Target: DUF1415 domain-containing protein, from Bacteroidota.

Target sequence: MLSAKEKKEILQITRNWVETFIIGLNLCPFAKVPYEKNAVRFVIGEAKTMKGFLEIFAREIEFLEKNPTTETTLVILPALGKIELFQAFMQFCEEMIILNAWIQKYQIVSFHPLMRFEGIPTDSPQQLTGIAPYPILHILRVPSVESLGAQIKKDVQAENDKKLSQLAKEDVKKLWEKVLRK

Starting design, a 65-residue minibinder: MFEILKKVKGMNPEEILEEFKKSGLEPSKYFQQQLEKFGDSDEKTVLELVEAELFILFIYEKNNS

In silico complex, binder last:
């Protein structure tokens, strides 16, 4: 069990990451607007078993069902530092979405300290789009994603790749130092 | 409720999948992939995967009853 001090630190670092990388580099437009409206729910999920983590996911879906003013949820999962277990958890969450016919209501995005996208170099700045200070399950409302996608006239991924390619490695290092020092 | 969890102790991945089918449960494609990836791990890991799948099927039944 995390102490109150540890939870406060995790939440602060996660908010710093959202502001510095997600919003500051416009890496995920689906988080920027809800964050500015104070409509992002941050939750620290603690469990000791895969079932326990899936109970957290089910509970957070229920929260979103009952709380329409919450636009999106970031579930922070410090205990899933082993990337293979985190990926297994994410796959089970996808199974729950499919079986319960939530495919038109919710979708999920993963972030992880050890995230590596296949097909691009490991030191490529494009890897930043999946990297977070902690393992994070991001739960999005499909109508919100589709509404924003209808407003986007250009390929978001290509625009993000261009922005990231313009960053010097020292700029990226300073951004991470800013996230972690507060 | 989890009679299958007791039955599958000591079983290999193929035996576990057969036990699900005998019990009238359709194991998901994702669960089968997890068993292939982690099925040779220790028994605790395998039983956690089984428990996770049973929970998912329970939620499905709850939401579709």

Every structure and every verdict below was computed: the outcomes reflect predicted interface quality, and no experiment stands behind them.

## Lys37→Gln with Phe55→Val

The first design changed Lys37→Gln on the binder's helix 3 and Phe55→Val on its helix 4. It was strongly disfavored by the calculation, so the starting design stayed in place. Phe55 had lain against the target's Lys51, Leu54 and Glu55, while Lys37 only grazed Glu84 and Gln87. With both changes, the model could no longer place the binder with confidence, so no new contacts can be read. Valine is much smaller than phenylalanine and has no ring, so lost coverage of that patch is a plausible cause, but the two changes were never separated.

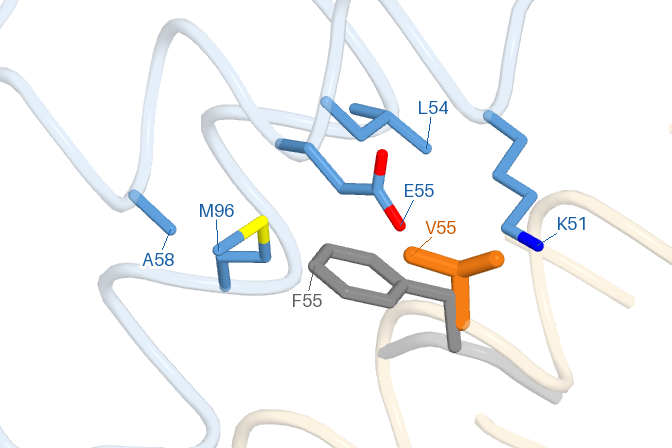
The binder's Phe55→Val change, with the old side chain in gray, the new one in orange and the target's Lys51, Leu54 and Glu55 among the residues in blue. Dashes in these pictures mark polar contacts in a single prediction; only those that persist from model to model count as bonds in the text.

## Gln33→Glu with Tyr60→Phe

Next came Gln33→Glu on helix 3 and Tyr60→Phe near the end of helix 4. Predicted affinity increased, and both changes were carried forward. Residue 33 made only a marginal contact with the target's Gln91 before and after. Residue 60 stayed against the target's Leu99, now without its hydroxyl, and a purely nonpolar ring may suit a leucine better. Elsewhere, the binder's Phe38 added a contact with Leu85, while Ile59 lost its contact with Met96. The gain belongs to the pair.

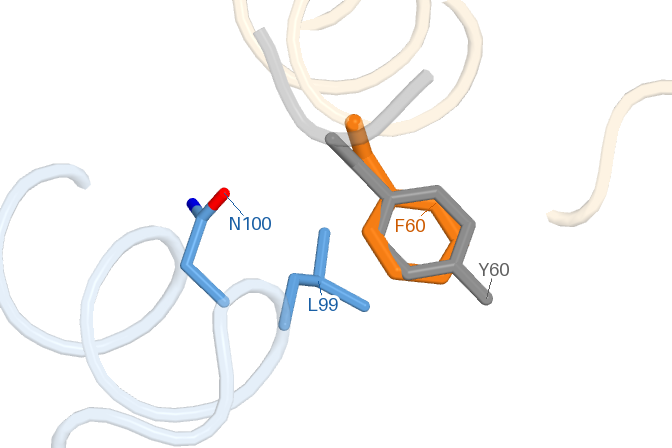
The binder's Tyr60→Phe change beside the target's Leu99 and Asn100.

## Gln34→Val

This design made one change to the best design so far: Gln34→Val, in the middle of helix 3. It was favored by the calculation and became the new best. Gln34 had rested on the target's Ala88 and hydrogen-bonded to Gln91. Val34 gave up that bond but packed against Ala88, Gln91 and Phe92, and the neighboring Glu33 now formed a hydrogen bond with Gln91. The likely reason is that a nonpolar side chain fits better beside alanine and phenylalanine, with the polar partner still served from next door.

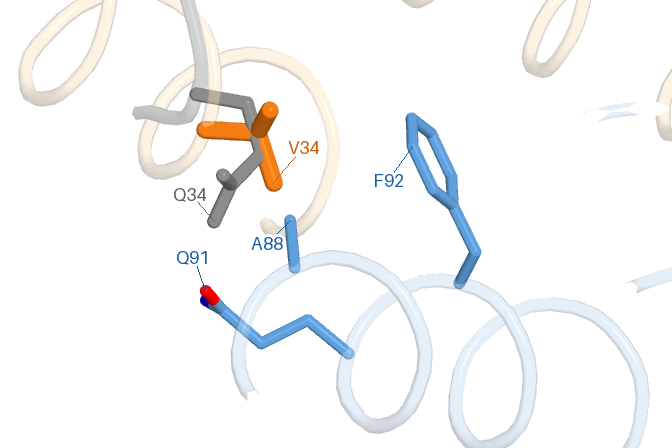
The binder's Gln34→Val change facing the target's Ala88, Gln91 and Phe92.

## Pro13→Thr with Phe38→Leu

Pro13→Thr on helix 2 was combined with Phe38→Leu at the far end of helix 3. The pair was computed to be favorable, and both changes were kept. Residue 13 had no steady contact with the target in either form. Phe38 had packed on the target's Glu84 and Leu85; Leu38 kept only Glu84. Lys37 also lost its packing on Glu84 and its hydrogen bond to Gln87. The contacts therefore shrank while the prediction improved, and they do not explain why.

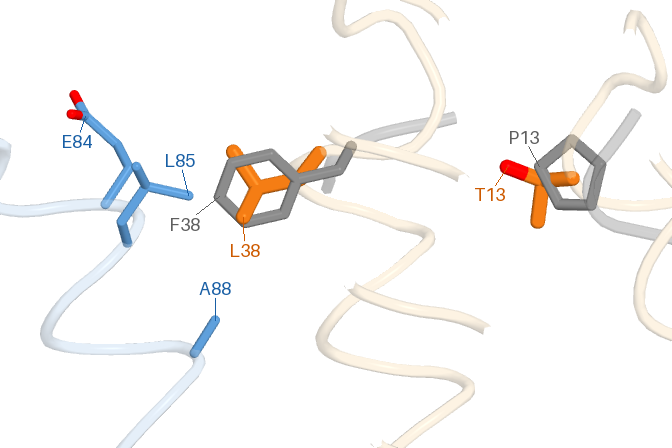
The binder's Phe38→Leu and Pro13→Thr changes, with the target's Glu84, Leu85 and Ala88.

## Glu51→Ile

Here Glu51→Ile, on helix 4, was the only change. Predicted affinity decreased, and the best design so far was retained. Both side chains packed on the target's Lys51, and the binder's Lys37 even regained a hydrogen bond to Gln87. What isoleucine cannot offer is a negative charge beside a positively charged lysine, which is the probable reason for the drop.

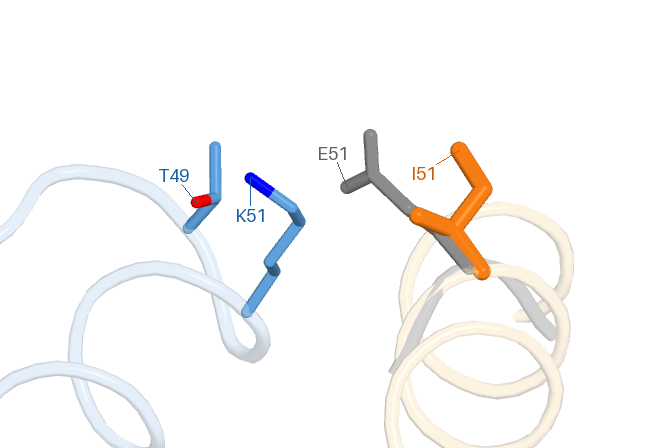
The binder's Glu51→Ile change near the target's Thr49 and Lys51.

## Ala52→Lys with Leu57→Pro

Two helix 4 positions changed together: Ala52→Lys and Leu57→Pro. The result was expected to be a much weaker binder and was set aside. Ala52 had fitted against the target's Met50 and Phe92, whereas Leu57 made only slight contact with Glu95 and Leu99. No reliable placement came out of the model. Proline tends to disrupt helices, and lysine brings bulk and charge to a nonpolar spot, so either could be responsible.

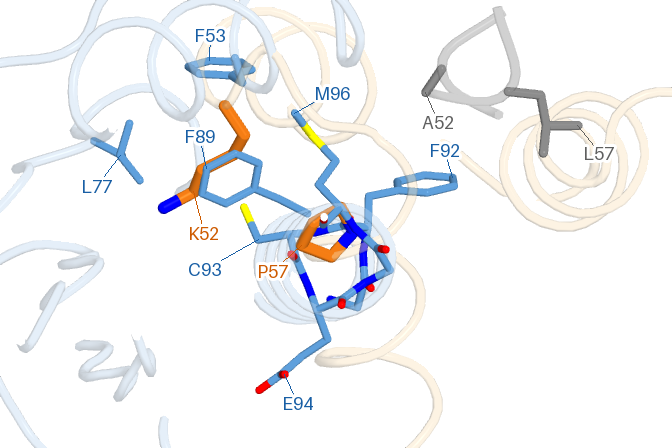
The binder's Ala52→Lys and Leu57→Pro changes, laid onto the earlier design's pose, with the target's Phe92, Glu95 and Met96 among the residues drawn.

## Ala52→Lys

Ala52→Lys was then made alone on the best design so far. It was again heavily disfavored by the calculation and was not kept. As before, the binder could not be placed with confidence. This design shows that the lysine is enough by itself to spoil the prediction. A long, charged side chain probably does not fit where a small alanine met Met50 and Phe92. Whether Pro57 does any harm of its own remains unknown.

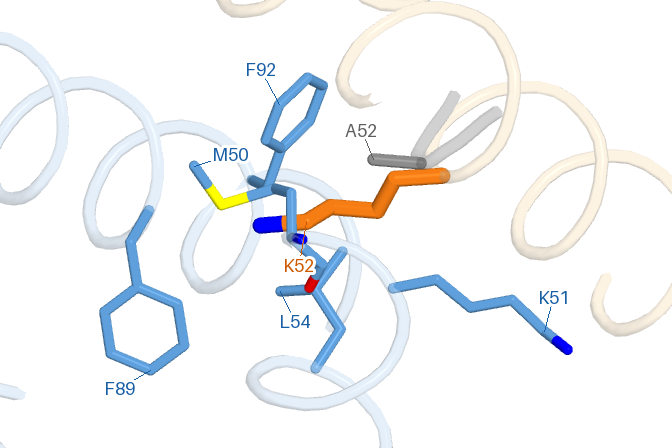
The binder's Ala52→Lys change, laid onto the earlier design's pose, with the target's Met50, Lys51 and Phe92 among the residues drawn.

## Glu53→Ile with Leu57→Phe

This design paired Glu53→Ile with Leu57→Phe, both on helix 4. Predicted affinity fell sharply, and neither change was carried forward. Glu53 had sat near the target's Glu95, a like charge that looks unfavorable on paper. Ile53 removed it and packed on Phe92 instead, yet the prediction still suffered. Phe57 found no steady contact, Ser28 no longer packed on Glu95, and Glu48 no longer packed on Thr49. Those losses may outweigh the new contact, though the pair leaves the blame unassigned.

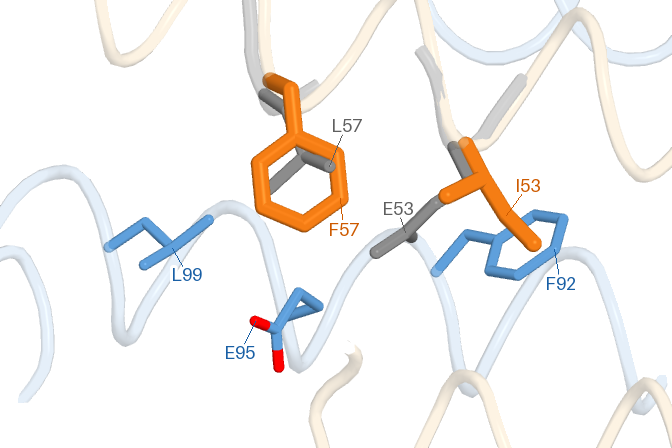
The binder's Glu53→Ile and Leu57→Phe changes around the target's Phe92, Glu95 and Leu99.

## Leu49→Met with Ile56→Glu

Leu49→Met and Ile56→Glu, again on helix 4, were tried together. The design was expected to be a weaker binder, and the best design so far stood. Met49 kept the contact with the target's Phe92 and added Met50. Glu56 still reached Leu54, Phe92, Glu95 and Met96, as Ile56 had, but it placed a negative charge close to Glu95. That repulsion, in a largely nonpolar patch, is the likelier problem, although the methionine was not tested alone.

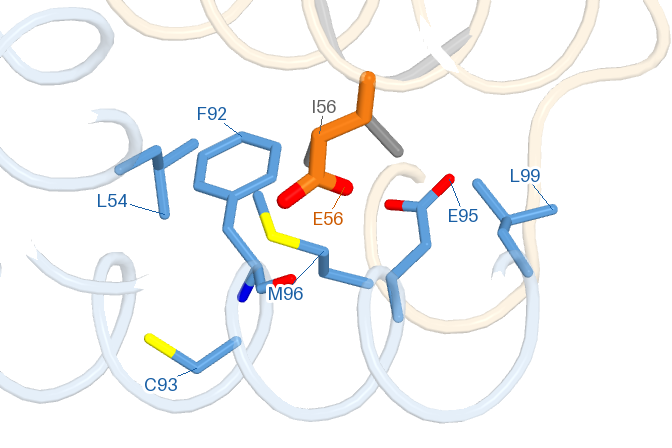
The binder's Ile56→Glu change among the target's Leu54, Phe92, Glu95 and Met96.

## Glu48→Asp, Glu51→Asp and Glu53→Asp

Three helix 4 glutamates were shortened at once: Glu48→Asp, Glu51→Asp and Glu53→Asp. The trio was computed to be very unfavorable and was dropped. Asp48 actually gained, packing on the target's Thr49 and Met50 and hydrogen-bonding through its side chain to Met50's backbone. Asp51, however, hardly reached Lys51, and Asp53 made only a faint contact with Phe92. The binder's Tyr30 also lost Ile98, and Ile56 lost Glu95. Charge was preserved throughout, so the shorter reach is a reasonable suspect, with no single position identified.

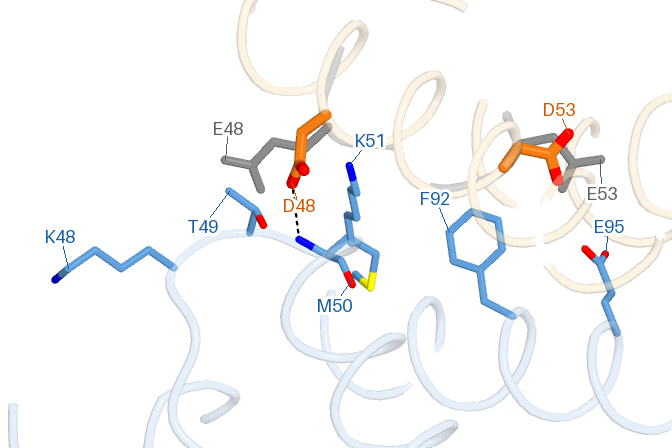
The binder's Glu48→Asp and Glu53→Asp changes near the target's Thr49, Met50, Phe92 and Glu95.

## Glu48→Gln with Ile56→His

Glu48→Gln was joined to Ile56→His. The calculation strongly disfavored the design, and the best design so far was unchanged. Glu48 had packed on the target's Thr49, and Ile56 on Leu54, Phe92, Glu95 and Met96. The model gave no trustworthy pose for the pair. Histidine is more polar than isoleucine and suits a greasy patch less well, which may explain the result, but the glutamine cannot be cleared.

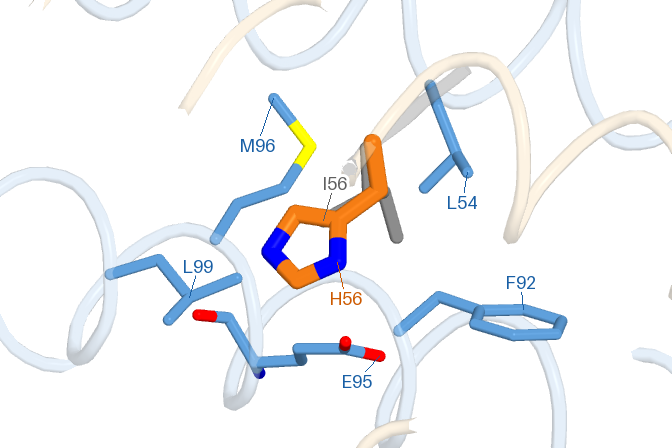
The binder's Ile56→His change, laid onto the earlier design's pose, with the target's Leu54, Phe92, Glu95 and Met96.

## Glu33→Asn, Leu54→Glu and Leu57→Lys

This design combined Glu33→Asn on helix 3 with Leu54→Glu and Leu57→Lys on helix 4. Predicted affinity increased, and all three changes were carried forward. Asn33 kept the hydrogen bond to the target's Gln91, and residue 54 had no steady contact in either form. Lys57 replaced a slight touch on Glu95 and Leu99 with a salt bridge to Glu95, and the binder's Phe2 now packed on Lys51. Opposite charges meeting at Glu95 offer the clearest reason, though the three changes were not separated.

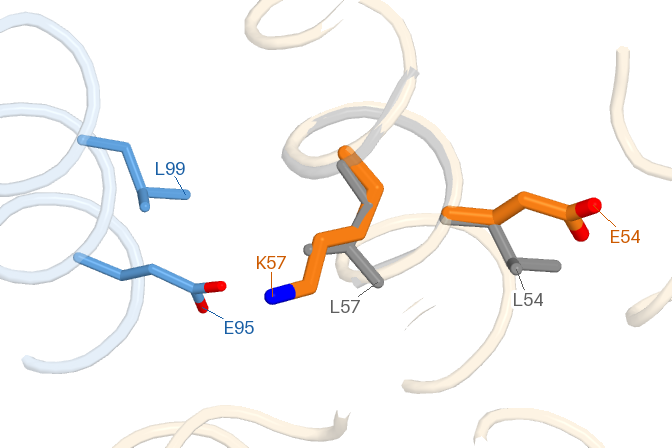
The binder's Leu57→Lys and Leu54→Glu changes, with the target's Glu95 and Leu99.

## Asn33→Ser with Ile56→Leu

Asn33→Ser and Ile56→Leu followed. The design was expected to be a far weaker binder, and it was not kept. Ser33 lost the hydrogen bond to the target's Gln91. Leu56 held Phe92, Glu95 and Met96 but let go of Leu54, while Ser28 and Tyr30 lost packing on Glu95, and Tyr30 also left Glu94. There were gains too: Asp42 formed a salt bridge with Lys82, Leu49 packed on Met50, and Asn63 hydrogen-bonded to Leu99's backbone. Serine's shorter side chain may explain the lost bond, but not necessarily the whole drop.

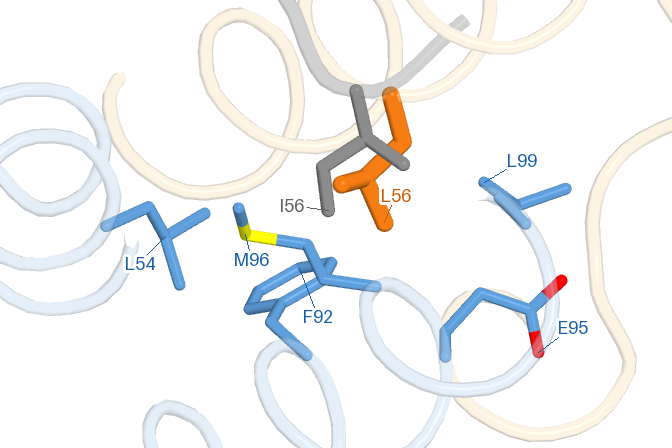
The binder's Ile56→Leu change against the target's Leu54, Phe92, Glu95 and Met96.

## Leu25→Asp, Asn33→Glu and Ile56→Lys

Three changes were made together: Leu25→Asp in a loop, Asn33→Glu and Ile56→Lys. The outcome was strongly unfavorable by computation, and the best design so far remained. Leu25 had no steady contact with the target, and glutamate at 33 had already served in earlier favored designs. No confident placement was obtained. Lysine at 56 would put a charge where isoleucine had met Leu54, Phe92 and Met96, a likely source of trouble, but Asp25 could also have contributed.

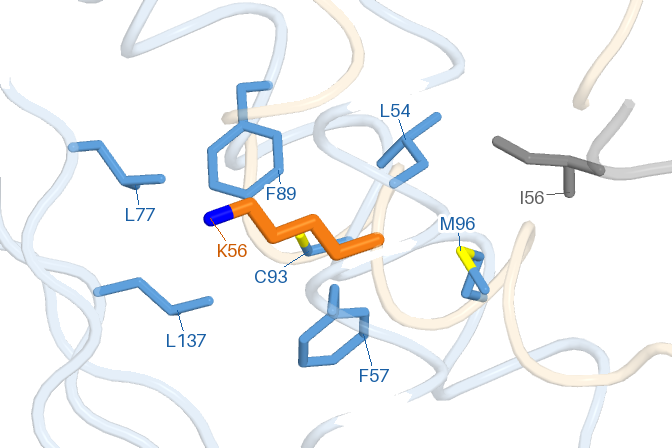
The binder's Ile56→Lys change, laid onto the earlier design's pose, with the target's Leu54 and Met96 among the residues drawn.

## Phe2→Tyr, Tyr30→Leu and Leu49→Val

The last design changed Phe2→Tyr near the start of the chain, Tyr30→Leu on helix 3 and Leu49→Val on helix 4. Predicted affinity decreased greatly, and none of the changes was kept. Tyr2 still packed on the target's Lys51, and Val49 on Phe92. Leu30 kept Glu94 and Glu95 but lost Gln91 and Ile98. Ser28 lost its packing on Glu95, Asn33 its hydrogen bond to Gln91, and Leu38 its contact with Glu84. Tyrosine's larger aromatic side chain probably covers more of this surface than leucine, though the changes came as a set.

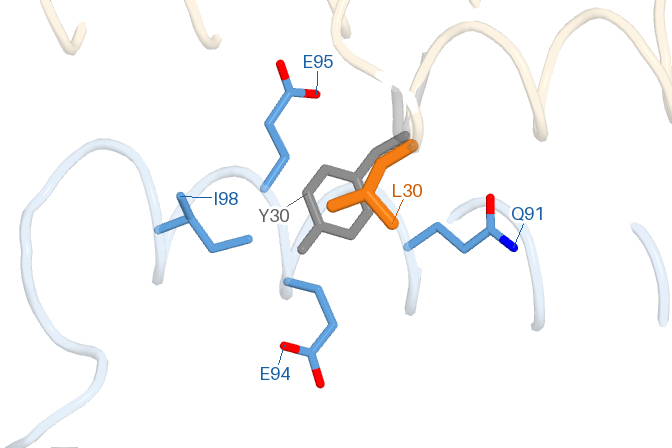
The binder's Tyr30→Leu change over the target's Gln91, Glu94, Glu95 and Ile98.

The best design overall was therefore the one carrying Lys57, Asn33 and Glu54 on top of the earlier gains, and it was predicted to be far better than the start.

Final design: MFEILKKVKGMNTEEILEEFKKSGLEPSKYFQNVLEKLGDSDEKTVLELVEAEEFIKFIFEKNNS

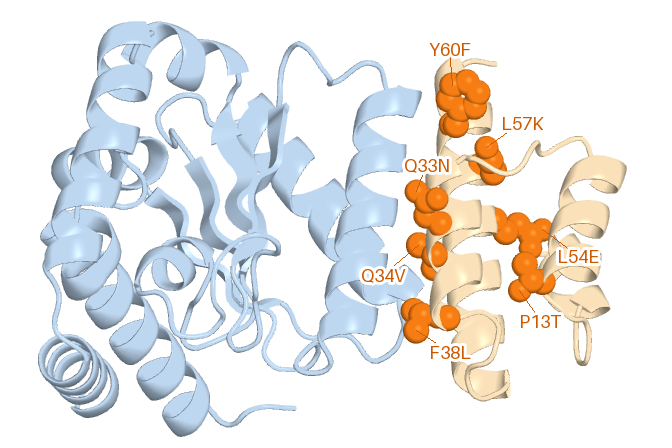
The whole final complex, with the target in pale blue, the binder in pale orange and the side chains that differ from the start as orange spheres.

## What this target wants from a binder

The predictions favor a nonpolar core from helices 3 and 4 around the target's Phe92. Position 34 wants a small nonpolar side chain such as valine, and position 52 something as small as alanine; lysine there was ruinous on its own. Position 56 is best left as isoleucine: glutamate, histidine, leucine and lysine all came with losses, though always alongside other changes. Leu49, Tyr30 and Phe55 also merit keeping, with the same caution.

Around that core, charge and reach matter. Glutamate at 51 suits the target's Lys51 better than isoleucine, and lysine at 57 is a promising partner for Glu95. Asparagine at 33 can hold Gln91, as glutamate also did. Glu48 and Glu53 are safest unchanged, even though Glu53 sits near a like charge. Phenylalanine at 60 and leucine at 38 appeared in favored pairs, so their individual worth is unsettled.

The main things to avoid are bulk or charge against Met50 and Phe92, and added negative charge beside Glu95.